Scientist: The target is the HTH-type transcriptional regulator NsrR: MHLTHYTDYSLRVLMYIAVKPKEELTQIKEISEAYDISKNHLMKVVYQLGKLGYIETVRGRSGGMRLLKNPDDINIGQLVRQTEDNFHLVECFQNHNTCPIAGACRLQGVLGEALRAYLAVLDRYTLSDMTENRETLGRLLQI

The starting minibinder is: DLDEMLVREAMFLIAWFLENGYDELFDAVMEEVDDDGDDDDDFEELLRRARDLYDRIVAARAQ

Computed backbone of the complex, before any changes:
Amino acid sequence: MHLTHYTDYSLRVLMYIAVKPKEELTQIKEISEAYDISKNHLMKVVYQLGKLGYIETVRGRSGGMRLLKNPDDINIGQLVRQTEDNFHLVECFQNHNTCPIAGACRLQGVLGEALRAYLAVLDRYTLSDMTENRETLGRLLQI
Amino acid sequence: DLDEMLVREAMFLIAWFLENGYDELFDAVMEEVDDDGDDDDDFEELLRRARDLYDRIVAARAQ
């Protein structure tokens, strides 16, 4: 199972911002340099995280972005659900499934159970849990 | 430098579109530049399209 680059980058962006001092704004350039993620991908990620209400964007010369939600309130399972579209585990999870045994397929049911178990694990964690080692993360990200 | 100027423009456009309720139109721009490339040309193209949309909306509101 692969998460999309979009979900992966969203998680990385939120972790980076959460590690920074709360009063500091974060700019796309510093995240791009820290993770070697292209600015066009980051522009798309930042836009969507703002749309979902995870971050706010601040205009101006000293502008940037910061968390809009408390890290304790950012559930990893929920975030992954919002940034993934249908979890394309197999083609039969896609819209317009053309499998001739759709509706009676036990394999689809078993894979659905596996996906729910995967998400149930993520549901136990918050962004705060992912950044408990913030001093170490800060050094590695050069914050 | 130019890179910092482009990043500031990106933040301005993101904030402006979200604040003014034009997110559906901005979604379309984001989908138009659906290239897997990881270079500055893709970023500049995305900015150009987003700025063009911004200019058109502002002009339409001014009439």

Colleague: All the structures and outcomes here are predicted by a model, and none is measured.

Scientist: The first candidate makes the binder replacements D42->T and F43->N in helix 3. D42 rests against the target's N40, and F43 against its K39, N40 and M43. What happens?

Colleague: The calculation strongly disfavors the pair, so the starting design remains the parent. The binder can no longer be placed reliably on the target. Losing the aromatic ring may remove an anchor, though neither replacement is tested alone.

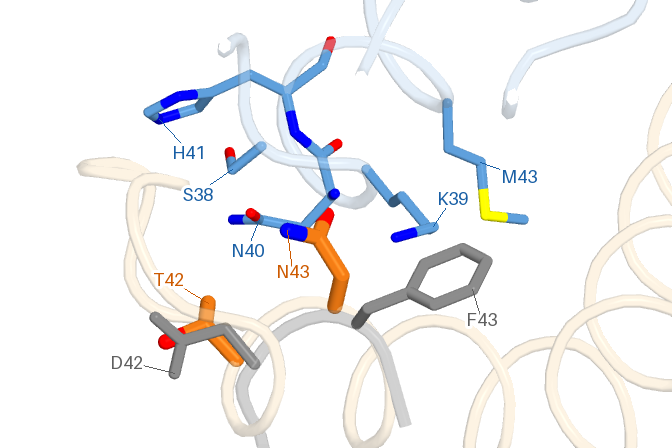
F43->N and D42->T, overlaid on the parent's pose near target K39, N40 and M43, with old side chains gray, new ones orange and target residues blue. In every panel, a dashed line is a polar contact in that particular model; a bond that most other predictions lack is treated as absent in the text.

Scientist: What about F12->M in helix 1 with L46->F in helix 3? F12 lies against target R59, and L46 against target N40, M43 and K44.

Colleague: That candidate is strongly disfavored. M12 keeps the R59 contact, but F46 only grazes N40, and binder I14 and M30 each lose a hydrophobic contact. The ring probably fits poorly where leucine sits, although M12 may contribute.

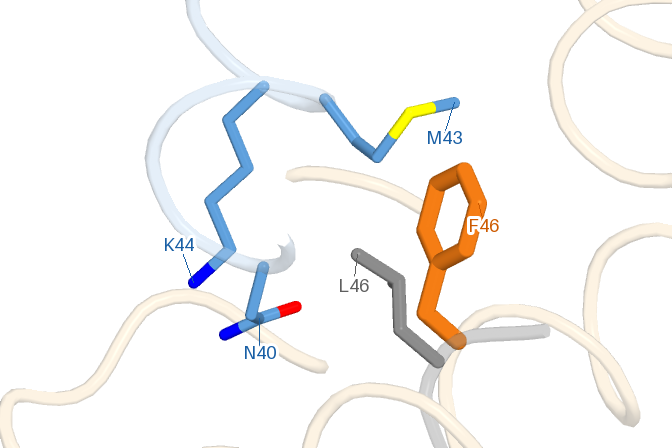
L46->F beside target N40, M43 and K44.

Scientist: Take L18->V in helix 1 and M30->V in helix 2. L18 touches target Y47, G50 and K51. M30 touches target M43, K44 and Y47, with a backbone hydrogen bond to K44.

Colleague: Together they are disfavored. V18 keeps its partners, while V30 retains only packing against K44, and binder D27 loses its salt bridge to target K51. Valine may be too short to cover the surface that methionine spans.

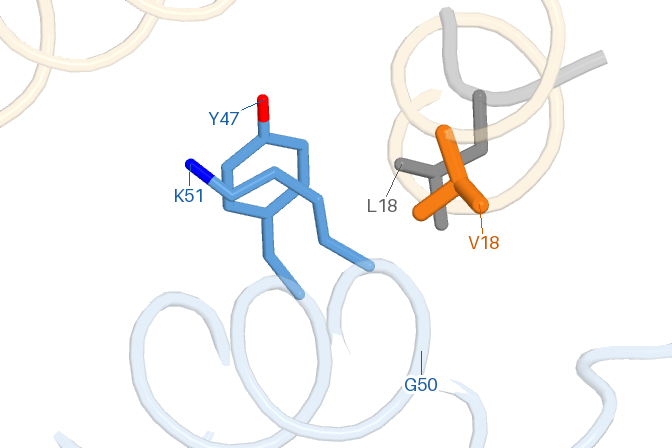
L18->V, from the paired replacement, near target Y47, G50 and K51.

Scientist: And L18->V alone, at that same patch?

Colleague: The calculation rates it about level with the parent, which stays. V18 still reaches target Y47, G50 and K51, so a smaller hydrophobic residue seems sufficient. That points to M30->V, alone or in combination, as the previous candidate's problem.

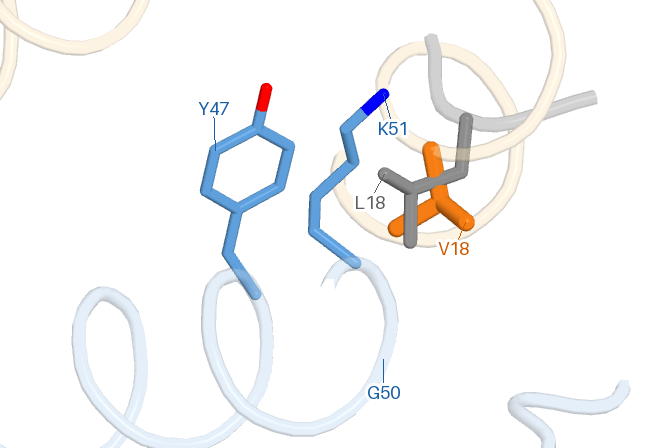
L18->V alone, near target Y47, G50 and K51.

Scientist: In helix 2, D23 makes a backbone hydrogen bond to target Y47 and leans on target K51. How does D23->T fare?

Colleague: It is favored by the calculation and becomes the parent. T23 keeps the hydrogen bond and gives up the K51 contact. A neutral side chain may be easier to shield from water here, but the contacts do not explain the gain.

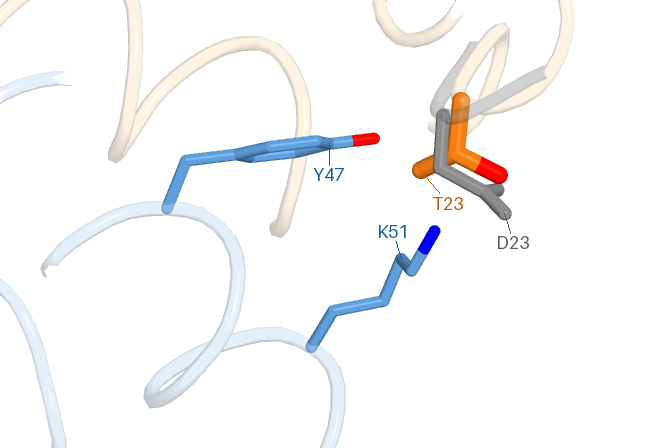
D23->T beside target Y47 and K51.

Scientist: Next come E4->Q in helix 1 and A50->L in helix 3. E4 just brushes target K29, as A50 does target M43.

Colleague: This pair is disfavored. Q4 lightly touches target Q27 and K29, and L50 settles against M43, but binder D27 loses its hydrogen bond and packing with target Y47. The added bulk may shift helix 2, though the two effects cannot be separated.

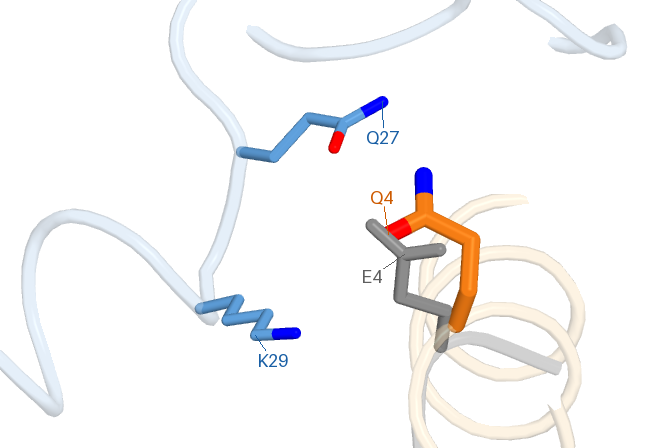
E4->Q near target Q27 and K29.

Scientist: What of R8->Q in helix 1 with L46->S? In this parent, R8 lies against target R61, and L46 against target M43 and K44.

Colleague: The calculation disfavors them. Q8 still meets R61, while S46 trades its packing for a hydrogen bond to target N40. Other polar contacts appear too, but they plausibly cannot make up for leucine's hydrophobic surface.

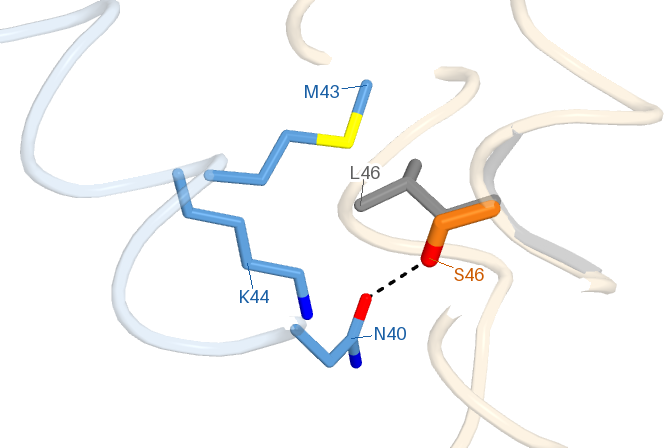
L46->S with target N40, M43 and K44.

Scientist: M11 in helix 1 nestles among target I28, V46, T57 and G64. Does M11->I matter?

Colleague: It is neither favored nor disfavored, and is not carried forward. I11 keeps I28 and G64 but loses V46 and T57. Binder V7 now reaches I28, which may compensate.

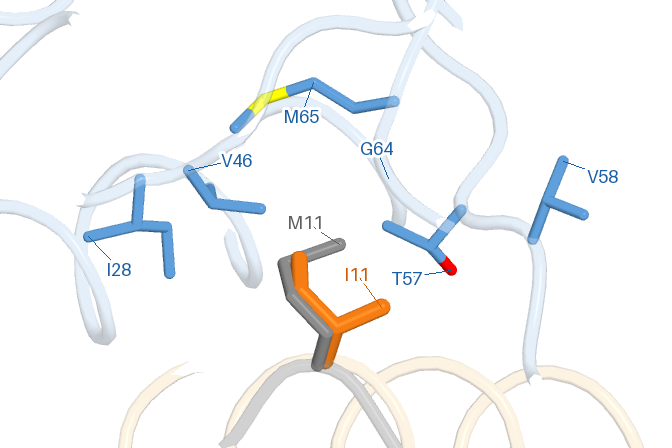
M11->I among target I28, V46, T57 and G64.

Scientist: How about F43->Y, adding a hydroxyl to the ring that meets target K39, N40 and M43?

Colleague: It comes out disfavored. Y43 touches the same residues, so the contacts offer no explanation. One possibility is that the hydroxyl is partly buried without a hydrogen-bonding partner.

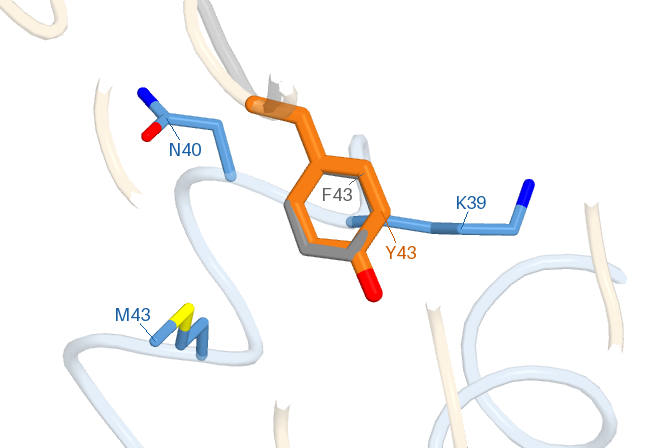
F43->Y against target K39, N40 and M43.

Scientist: Binder T23 has its backbone hydrogen bond to target Y47. What does T23->E do?

Colleague: The calculation disfavors it. E23 keeps that bond and touches target K51, while binder R8 comes close to the similarly charged target R61. Both acids trail threonine here, suggesting that a carboxylate suits this spot poorly despite the nearby lysine.

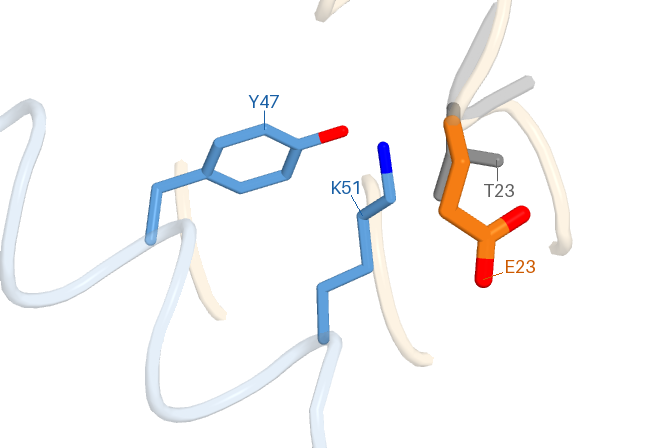
T23->E beside target Y47 and K51.

Scientist: Consider W16->F in helix 1 with D27->M in helix 2. W16 only skims target R59. D27 sits against target Y47, hydrogen bonds to it, and forms a salt bridge with target K51.

Colleague: That combination is disfavored. F16 remains peripheral, and M27 touches target Y47 and Q48 but makes neither polar interaction. Their loss is the likelier cause, since methionine cannot stand in for a carboxylate.

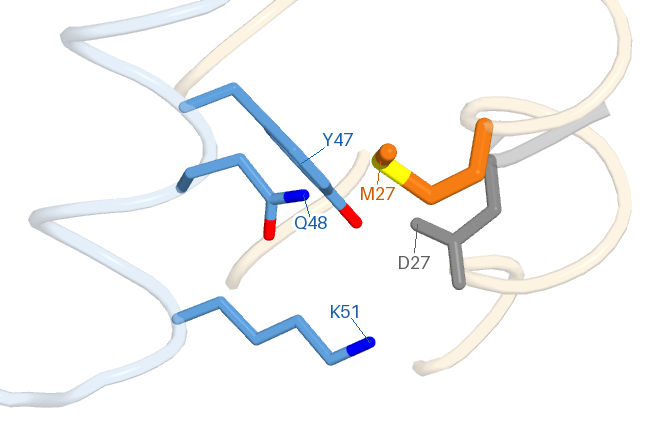
D27->M near target Y47, Q48 and K51.

Scientist: And I14->M in helix 1 with D38->H in a loop? I14 contacts target M43, V46 and Y47, while D38 hardly reaches target S38.

Colleague: They are disfavored by a wide margin. Both new residues keep the old partners, but binder T23 and D27 lose their hydrogen bonds to Y47. Perhaps the longer methionine disturbs the arrangement around that tyrosine, though the loop's lost charge could also matter.

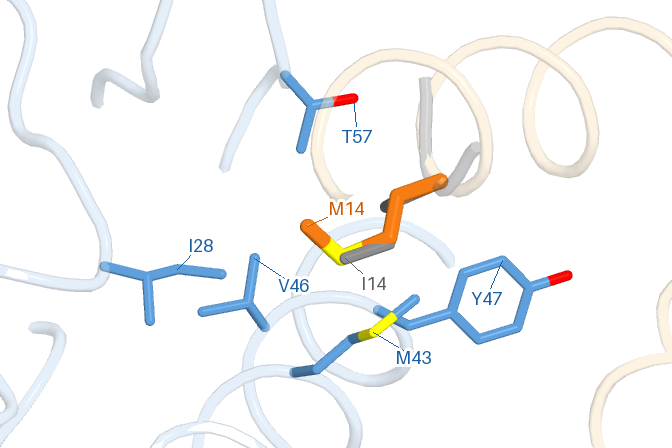
I14->M among target M43, V46 and Y47.

Scientist: Another candidate combines A15->K in helix 1 with D27->P. A15 lies against target T57 and R59, and D27 holds target Y47 and K51.

Colleague: The calculation strongly disfavors it and yields no dependable bound arrangement. Lysine would put positive charge beside R59, while proline would remove the carboxylate and could distort helix 2. Either might be responsible.

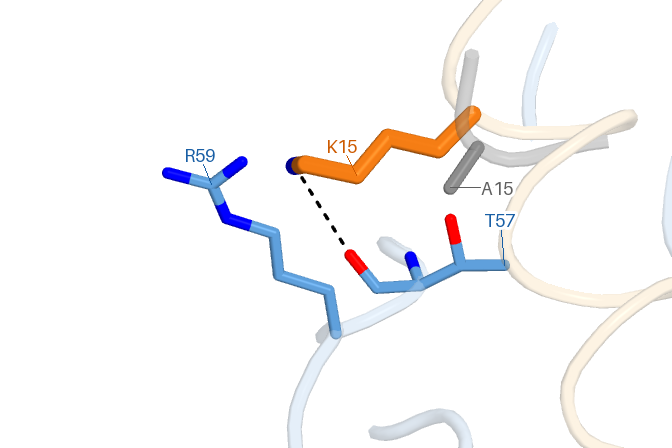
A15->K near target T57 and R59.

Scientist: What about D42->S, where the aspartate rests on target N40?

Colleague: The calculation has no real preference, so the parent stays. S42 also rests on N40, suggesting that the charge is dispensable. This hints that F43->N is the larger problem in the first candidate, although serine is not threonine.

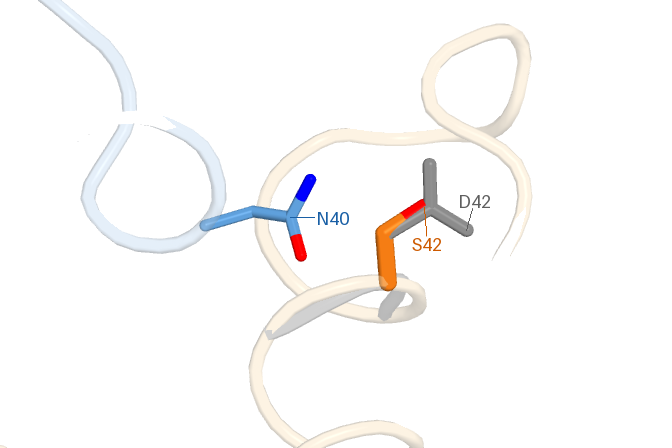
D42->S beside target N40.

Scientist: Suppose helix 1 takes R8->E and A15->T. R8 touches target R61, and A15 touches target T57 and R59.

Colleague: This candidate is favored and becomes the parent. E8 lies against target G60 and R61 and hydrogen bonds to the R61 backbone. T15 keeps alanine's contacts and adds a hydrogen bond to T57. Those bonds and the removal of a positive charge near R61 plausibly help, but neither replacement can take the credit alone.

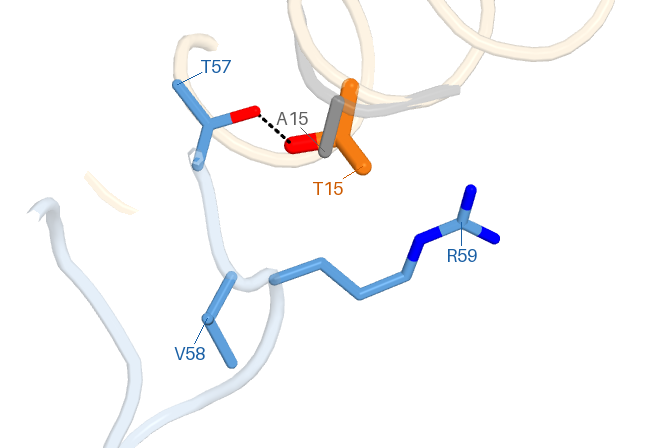
A15->T with target T57, V58 and R59.

Scientist: On that parent, how do F43->Y and E44->L in helix 3 fare? F43 meets target K39, N40 and M43, while binder E44 has no lasting target contact.

Colleague: They are disfavored by the calculation. Y43 keeps the same partners and L44 gains none. Elsewhere, binder V7 and T15 lose packing against target K39 and T57, respectively, and binder D35 loses a salt bridge to target K44. The outcome agrees with F43->Y alone, leaving the role of L44 unclear.

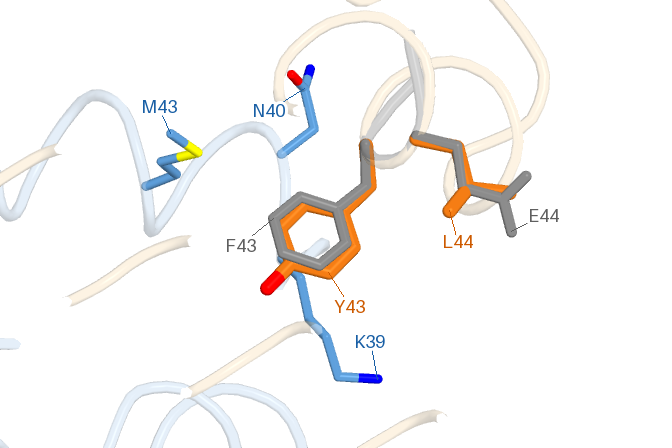
F43->Y and E44->L with target K39, N40 and M43.

Scientist: Which design is best overall?

Colleague: The one carrying D23->T, R8->E and A15->T is strongly favored over the start, and its interface is predicted with confidence. Its sequence is: DLDEMLVEEAMFLITWFLENGYTELFDAVMEEVDDDGDDDDDFEELLRRARDLYDRIVAARAQ

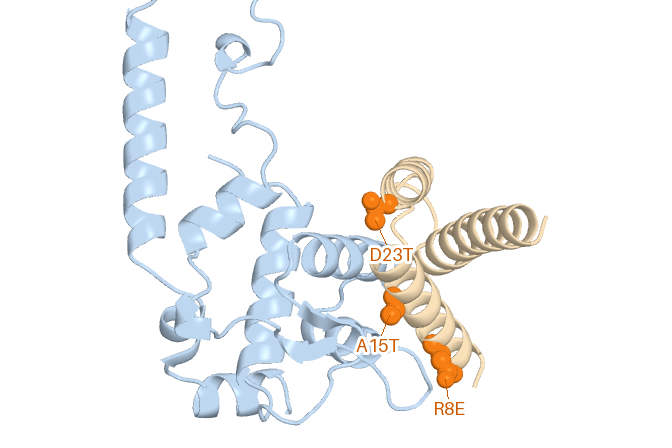
The final complex, with the target pale blue, the binder pale orange, and the changed side chains E8, T15 and T23 as orange spheres.

Scientist: So what does this target want from a binder?

Colleague: The predictions favor hydrophobic cover over the target helix bearing M43, V46 and Y47, supplied by binder A10, I14, L18, F26, M30, F43, L46 and L47. Phenylalanine is preferred to tyrosine at binder position 43, and paired replacements suggest keeping isoleucine at 14, methionine at 30 and leucine at 46. There is room for isoleucine at 11, valine at 18 or serine at 42.

Around that core, they favor well-placed polar groups: threonine rather than an acid at 23, probably aspartate at 27 for target Y47 and K51, and glutamate at 8 together with threonine at 15 for the target stretch from T57 to R61. Binder D1, E19 and D35 add modelled salt bridges to target K29, R59 and K44, respectively.

Judging from paired replacements, avoid small polar residues at binder positions 43 and 46, an aromatic ring at 46, and lysine at 15 with proline at 27. Extra contacts alone are a poor guide to predicted binding, especially when they come at the expense of hydrogen bonds to target Y47.